Biochemist: The target is an AlpA family phage regulatory protein from Enterobacteriaceae: MTLKTYPITGHARPRATADFLQISTVTLWRWEKNNPEFPKSIRISKRVSVYDAQEIRQWVKAQSAGLEEVV

The starting antibody Fv, with its heavy chain (HC) and light chain (LC) each numbered sequentially, is: VH: QVQLVQSGAEVKKPGSSVKVSCKASGGSISLYLIHWVRQAPGQGLEWMGDILRDLRMDDYNQRFKGRVTITADESTSTAYMELSSLRSEDTAVYYCAREQKIEDVYVILIWGQGTLVTVSS VL: DIVMTQTPLSLSVTPGQPASISCRSSQSLEDIEGDTHLHWYLQKPGQSPQLLIYEVSNRLSGVPDRFSGSGSGTDFTLKISRVEAEDVGVYYCMQNTPSGATFGQGTKLEIK

Predicted complex (target, then binder):
Amino acid sequence: MTLKTYPITGHARPRATADFLQISTVTLWRWEKNNPEFPKSIRISKRVSVYDAQEIRQWVKAQSAGLEEVV
Amino acid sequence: QVQLVQSGAEVKKPGSSVKVSCKASGGSISLYLIHWVRQAPGQGLEWMGDILRDLRMDDYNQRFKGRVTITADESTSTAYMELSSLRSEDTAVYYCAREQKIEDVYVILIWGQGTLVTVSS
Amino acid sequence: DIVMTQTPLSLSVTPGQPASISCRSSQSLEDIEGDTHLHWYLQKPGQSPQLLIYEVSNRLSGVPDRFSGSGSGTDFTLKISRVEAEDVGVYYCMQNTPSGATFGQGTKLEIK
């Protein structure tokens, strides 16, 4: 768990987002491409994309809430 | 120190299903991606899919097109791979493998011992 | 699907001599961040695969420094500077991209 480095609001690079989720950047890329409910990155420039950190945190919360409902 | 121990060898008939288990000790089955990879006799490695249980995310190799289901049970620290509608070409050793963070990279590092599934008519 | 092609498929080497294994992908393995998701595994006889090199050139802790990886884009190489008896087995390159993971066909290394 990343305790302090992932923003509550604002934007984060793909590497920081992948670390927050505990996955590789390729897995992050695959989830974005293949899963409609996963937050979409925003291209800022030709080589730079970012995620909305609040959207990522909300997605995590929704996924965790689903596990609690099933259990 | 994480170890993955898989269920024993199985012999199956065509058209049936198999469910292979992968139990983790010394670490989490649910917090990291668990992959399933198979190896037909004398052949190379073929990725089947993966799961991250705690985020309810799974991905599958489209070559298996709905025949594979990957699940995990945190209470028993066990992941499962079920392959249905078995064919003789599904005869293979099936491996589970877990990702681990090395430096700043997540990569498949920890492998189970493999489970031979033989499909014969 | 991304196709991973290894050459040679079989390699017989005198101990102490170098070995080189090529891996070619049908598409670039570089992601939008510039990271290249190409890894090398060794499967020794009767064993599960084990990681040697991750992200092209990073040697896993405990892997001897006679192993090195290089390459970019679609062309990658694993080199063993001095082959030893314990190096026998099948070497696989592996890619991981949104289209899924794929392995090369493998290169069997034997000692002459």

Structural biologist: Every structure and binding effect here is a model's prediction, with nothing measured in an assay.

Biochemist: The first mutant is HC V105I, in CDR-H3, where the valine just grazes target Arg15. What's the binding verdict?

Structural biologist: Indifferent, with no real change predicted. Isoleucine also only grazes Arg15, so its extra carbon seems to add nothing. The starting design remains the incumbent, the best so far, on which each mutant is built and against which it is judged.

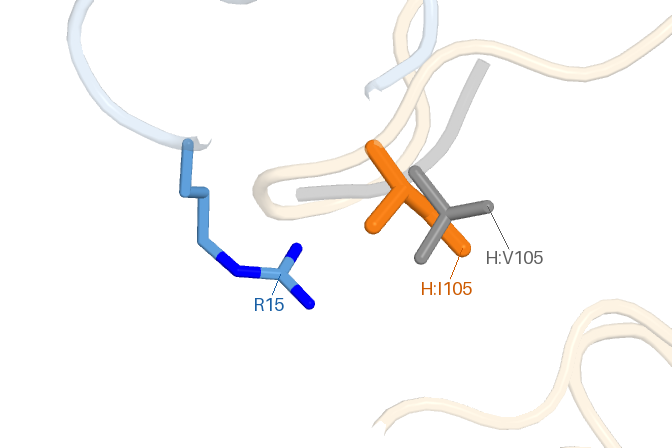
HC V105I beside target Arg15, with the old side chain gray, the new one orange and the target blue. Each close-up shows one of several predicted models, with close polar atoms joined by dashes; the text follows the consensus of the predictions, so the two can differ.

Biochemist: In CDR-L3, LC Thr97 lightly touches target Val26 and Arg30. Does T97W weaken or strengthen binding?

Structural biologist: It weakens predicted binding. The mutant can't be placed reliably on the target, so I can't describe new contacts. A bulky indole may simply not fit where threonine does.

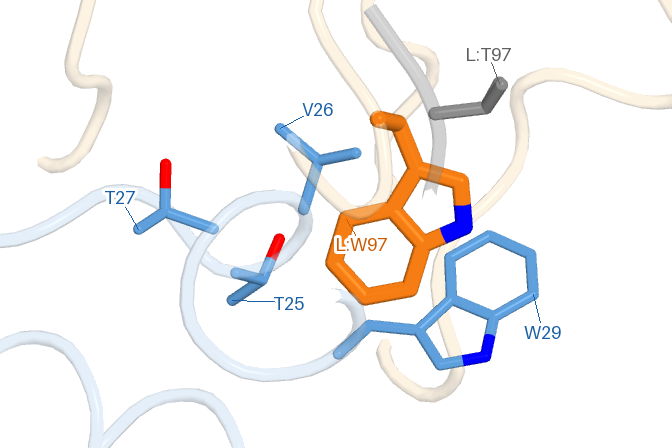
LC T97W laid onto the incumbent's pose, with target Thr25, Val26, Thr27 and Trp29.

Biochemist: HC Arg56, in CDR-H2, rests against target Gly66 and Leu67. In the model, does R56S tighten or loosen the complex?

Structural biologist: It loosens the modelled complex, leaving no dependable binding geometry. Serine is probably too short to reach the stretch of target that arginine lies along.

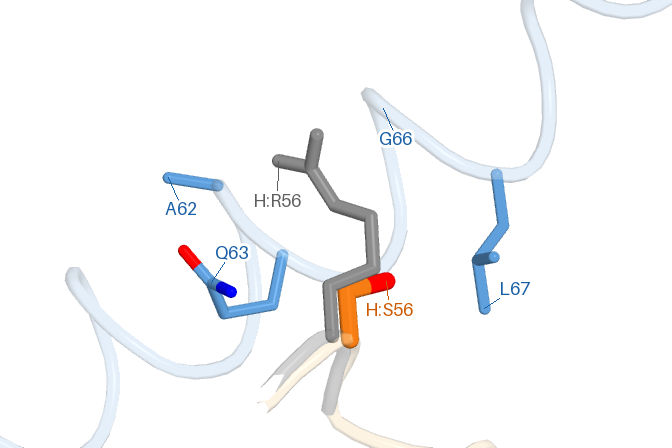
HC R56S with target Ala62, Gln63, Gly66 and Leu67.

Biochemist: LC Ser99, in CDR-L3, has no consistent contact with the target. Would S99T tighten or loosen the grip?

Structural biologist: Likely neither, by the prediction. Threonine finds no lasting partner either, which may be why its added methyl group makes so little difference.

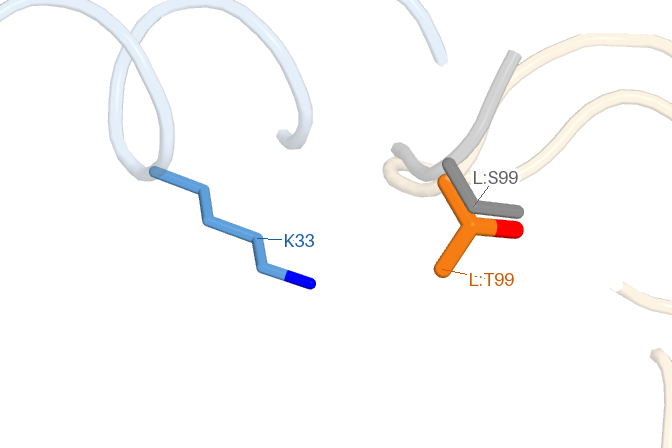
LC S99T with target Lys33.

Biochemist: HC Tyr106, in CDR-H3, lies against target Gln22, Ile23 and Ser24. What's the verdict on Y106Q?

Structural biologist: Unfavorable: weaker predicted binding, and an uncertain placement. Glutamine can form hydrogen bonds, but it presumably can't cover those residues as a broad, flat ring does.

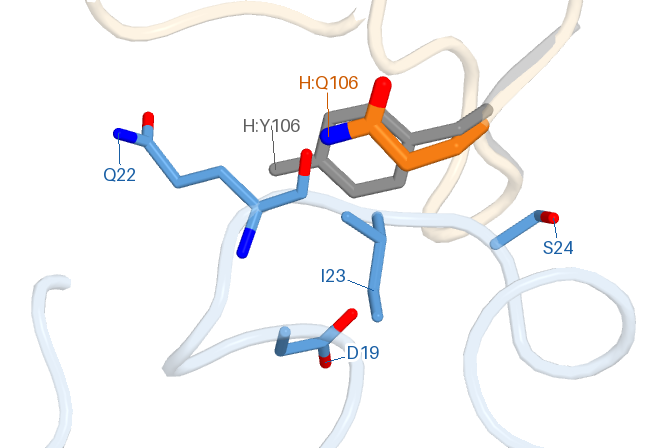
HC Y106Q with target Asp19, Gln22, Ile23 and Ser24.

Biochemist: In CDR-L1, LC Asp31 hydrogen-bonds to target Thr25 and leans on Trp29. Does D31S weaken or strengthen binding?

Structural biologist: Neither; predicted binding is steady. Serine holds on to neither contact, which suggests that both are dispensable while the rest of the interface is intact.

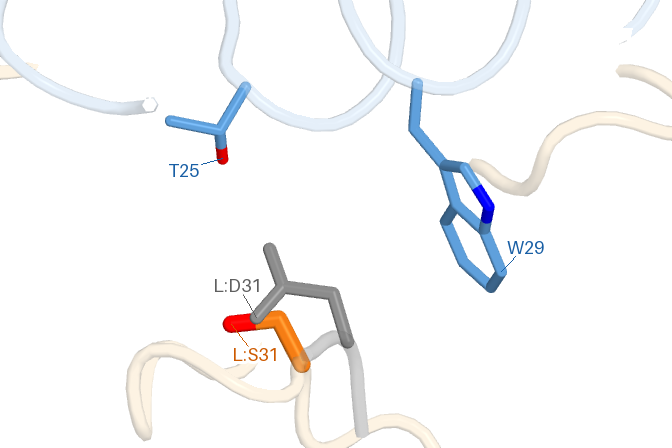
LC D31S with target Thr25 and Trp29.

Biochemist: HC Arg53, in CDR-H2, only brushes target Leu67. Does R53H tighten or loosen the modelled complex?

Structural biologist: Neither; the modelled complex is about as stable as before. Histidine makes no persistent contact, so that glancing touch was probably worth little, in contrast to the contacts of nearby HC Arg56.

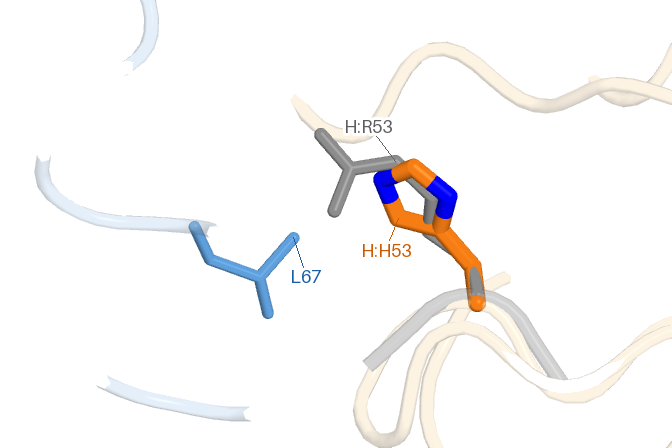
HC R53H with target Leu67.

Biochemist: Back to HC Tyr106 and its packing against target Gln22, Ile23 and Ser24. Would Y106E tighten or loosen the grip?

Structural biologist: Loosen it, the model predicts, with no trustworthy arrangement to inspect. A negative charge near target Asp19 might be unwelcome, but neutral glutamine also loses, so the missing ring is the simpler explanation.

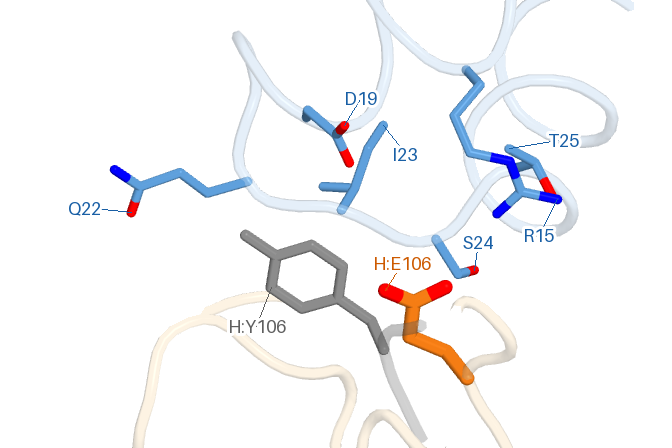
HC Y106E with target Arg15, Asp19 and Gln22 through Thr25.

Biochemist: LC His37, in CDR-L1, hydrogen-bonds to target Thr25 and sits against Val26. What's the binding verdict on H37I?

Structural biologist: No real change is predicted. Isoleucine keeps the Val26 packing but gives up the hydrogen bond. Elsewhere, LC Glu33 gains a hydrogen bond to the backbone of target Arg15, while LC Pro98 loses its backbone hydrogen bond to target Asn34. The gains and losses may roughly cancel.

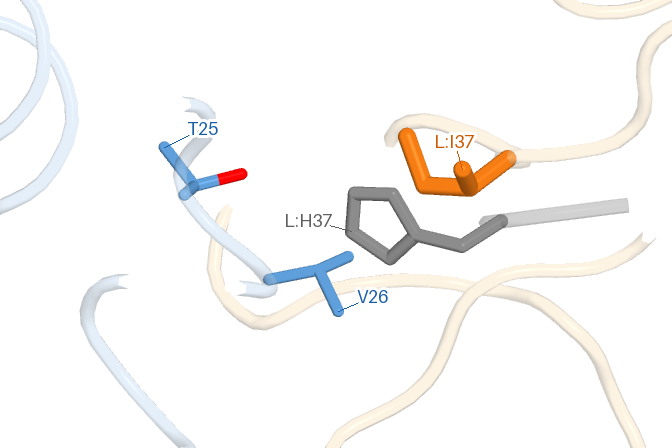
LC H37I with target Thr25 and Val26.

Biochemist: HC Y106T puts threonine in place of the ring that covers target Gln22, Ile23 and Ser24. Does that weaken or strengthen binding?

Structural biologist: It weakens binding in the prediction, and the docking is again uncertain. Glutamine, glutamate and threonine all fall short, which suggests that this patch needs tyrosine's large aromatic surface.

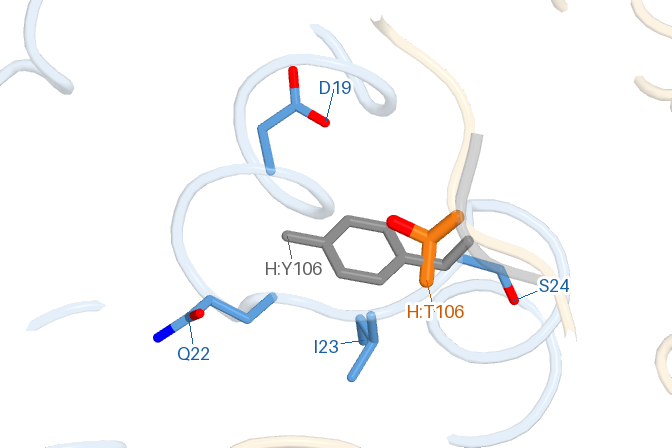
HC Y106T with target Asp19, Gln22, Ile23 and Ser24.

Biochemist: Take LC His37 again, the partner of target Thr25 and Val26. In the model, does H37L tighten or loosen the complex?

Structural biologist: It loosens the complex, and the model settles on no clear binding mode. Losing the histidine's hydrogen bond can't be the whole reason, since isoleucine does without it. Leucine branches farther from the backbone and may fit less well against Val26.

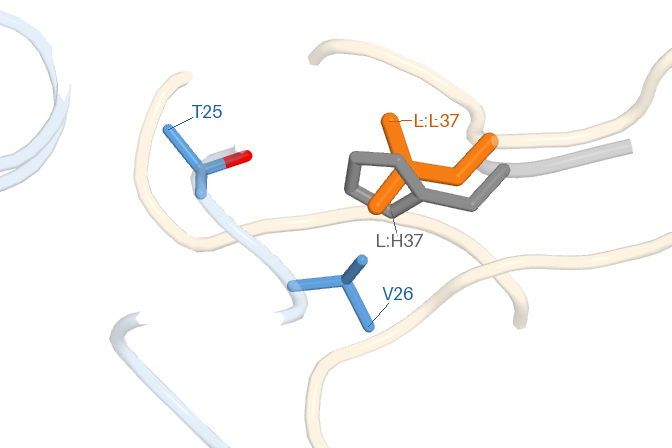
LC H37L laid onto the incumbent's pose, with target Thr25 and Val26.

Biochemist: HC Val105 has only that faint contact with target Arg15. Would V105S tighten or loosen the grip?

Structural biologist: Tighten it, according to the model, and this mutant becomes the incumbent. Serine still just skims Arg15, so the contacts don't explain the gain. With isoleucine making no difference, perhaps a small polar residue suits this loop position better than a hydrophobic, beta-branched one.

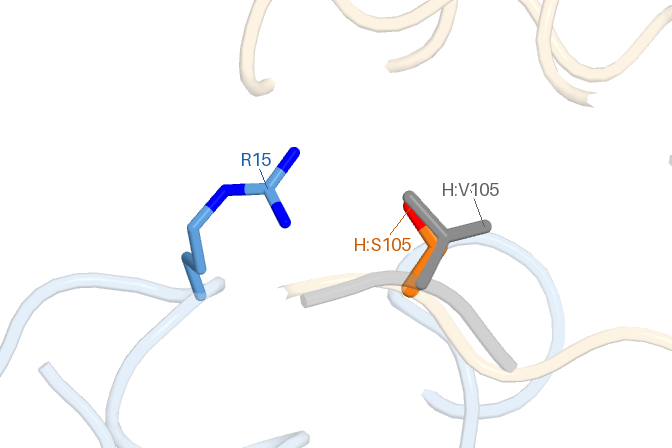
HC V105S with target Arg15.

Biochemist: With HC V105S carried forward, consider HC Leu31 in CDR-H1, whose backbone hydrogen-bonds to target Gln22. What's the verdict on L31N?

Structural biologist: Favorable: stronger predicted binding, so the swap joins the incumbent. Asparagine keeps the backbone bond, and HC Asp59 gains a hydrogen bond to target Trp31. The benefit may be indirect, through a small shift in how the heavy chain sits.

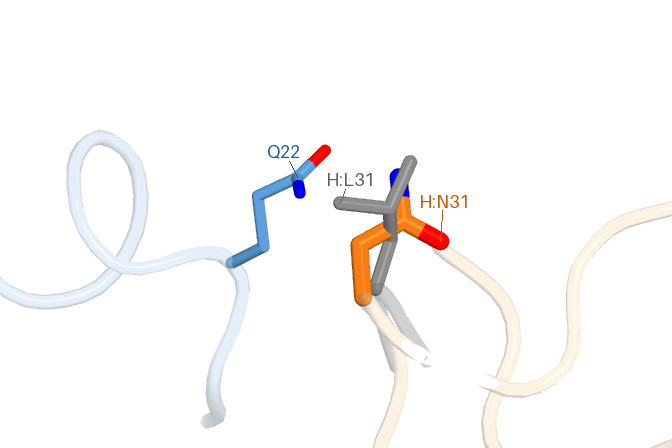
HC L31N with target Gln22.

Biochemist: Now HC Asn31 makes that backbone bond to target Gln22. Does N31G weaken or strengthen binding?

Structural biologist: It weakens computed binding, so asparagine stays. Glycine loses the bond and hardly reaches Gln22. HC Leu55 trades packing against target Leu21 for Gln63, and LC Ile32 picks up target Pro14. Glycine's flexibility may let the backbone drift from the position that both leucine and asparagine support.

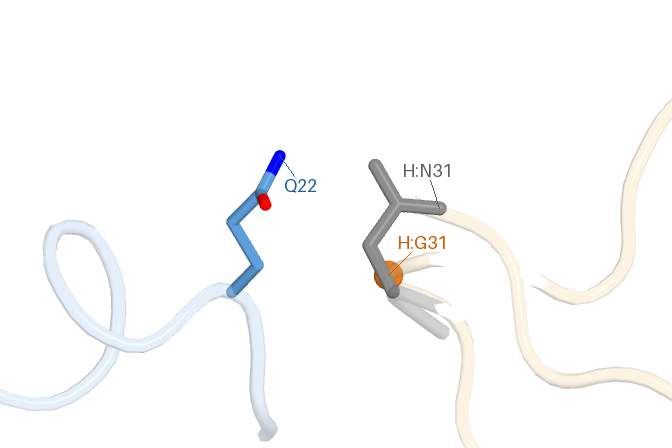
HC N31G with target Gln22.

Biochemist: Next door, HC Tyr32 has a marginal contact with target Gln22. Does Y32H tighten or loosen the modelled complex?

Structural biologist: Neither; it is predicted to hold about as well, and the incumbent stands. Histidine has no stable target contact, HC Leu55 comes away from target Leu21, and HC Asp59 loses its bond to target Trp31. That makes me doubt that the Asp59 bond alone explains the gain from L31N.

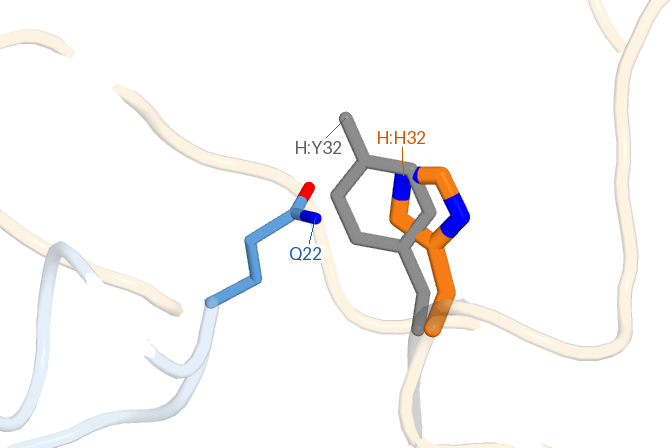
HC Y32H with target Gln22.

Biochemist: HC Leu52, in CDR-H2, packs against target Trp31. Would L52K tighten or loosen the grip?

Structural biologist: Tighten it, by a large predicted margin, making this the new incumbent. Lysine keeps the Trp31 contact, adds packing against target Gln22 and Ile23, and hydrogen-bonds to the backbone of target Leu21. HC Asp59 loses its bond to Trp31. Lysine's hydrocarbon stem probably does leucine's job, while its longer reach brings an amino group to a backbone carbonyl.

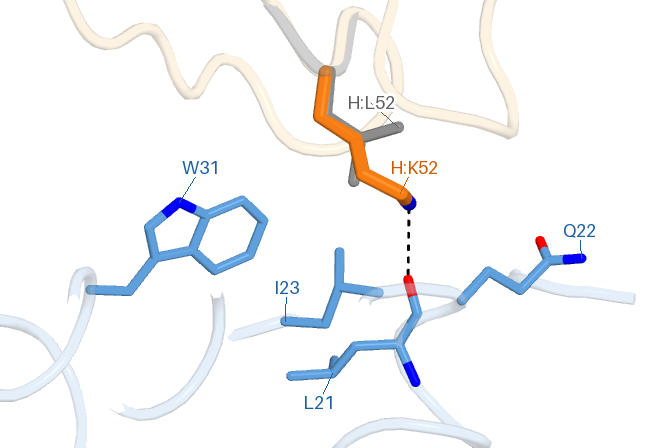
HC L52K with target Leu21, Gln22, Ile23 and Trp31.

Biochemist: LC Ala101, in CDR-L3, makes slight contact with target Arg30. What's the binding verdict on A101Y?

Structural biologist: Indifferent in the prediction, so alanine stays. Tyrosine hydrogen-bonds to target Thr27, and LC Ile32 gains packing against target Trp29. However, target Arg30 loses its hydrogen bonds from LC Asn96 and the LC Thr97 backbone. The new contacts seem only to replace the old ones.

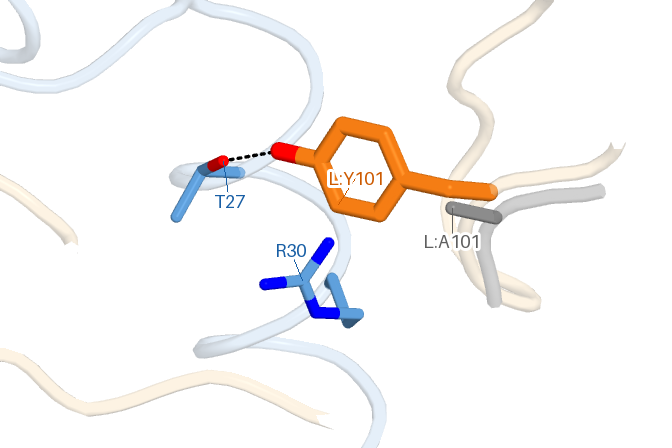
LC A101Y with target Thr27 and Arg30.

Biochemist: Which design comes out best overall?

Structural biologist: The one carrying HC L31N/L52K/V105S, with the light chain unchanged. It is predicted to bind far better than the start, and its interface is modelled with confidence. Its sequence is: VH: QVQLVQSGAEVKKPGSSVKVSCKASGGSISNYLIHWVRQAPGQGLEWMGDIKRDLRMDDYNQRFKGRVTITADESTSTAYMELSSLRSEDTAVYYCAREQKIEDSYVILIWGQGTLVTVSS VL: DIVMTQTPLSLSVTPGQPASISCRSSQSLEDIEGDTHLHWYLQKPGQSPQLLIYEVSNRLSGVPDRFSGSGSGTDFTLKISRVEAEDVGVYYCMQNTPSGATFGQGTKLEIK

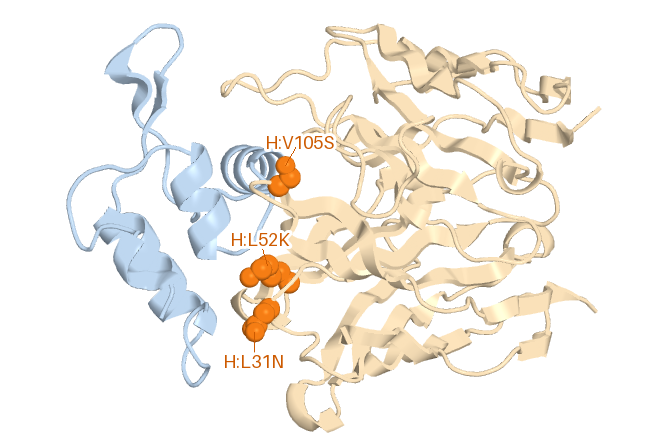
The whole final complex, with the target pale blue, the binder pale orange and the side chains that differ from the start as orange spheres.

Biochemist: So what does this target want from a binder?

Structural biologist: The predictions favor close coverage of target Leu21 through Ser24. That means lysine at HC 52, long enough to pack and reach the backbone, and tyrosine at HC 106, which in the final design also hydrogen-bonds to target Asp19. They favor arginine at HC 56, now bonded to the backbone of target Gln63, and modest polar side chains at two lightly engaged positions: asparagine at HC 31 and serine at HC 105.

Other modelled contacts look worth keeping, though no swap tests them. Hydrophobic HC Leu55 and Met57 cover target Trp31 and Trp59, and LC Pro98 lies against target Trp29 and Arg30. Acidic HC Asp59, LC Glu33 and LC Asp35 pair with target Arg30, Arg13 and Arg15 respectively, while HC Lys101 pairs with target Asp19.

Biochemist: And what should a designer avoid?

Structural biologist: The predictions disfavor smaller polar replacements for HC Tyr106, serine at HC 56, glycine at HC 31 and tryptophan at LC 97. At LC 37 they accept histidine or isoleucine but not leucine, so shape seems to matter there. They also give no reward for the new hydrogen bond at LC 101, which comes at the cost of existing bonds to target Arg30.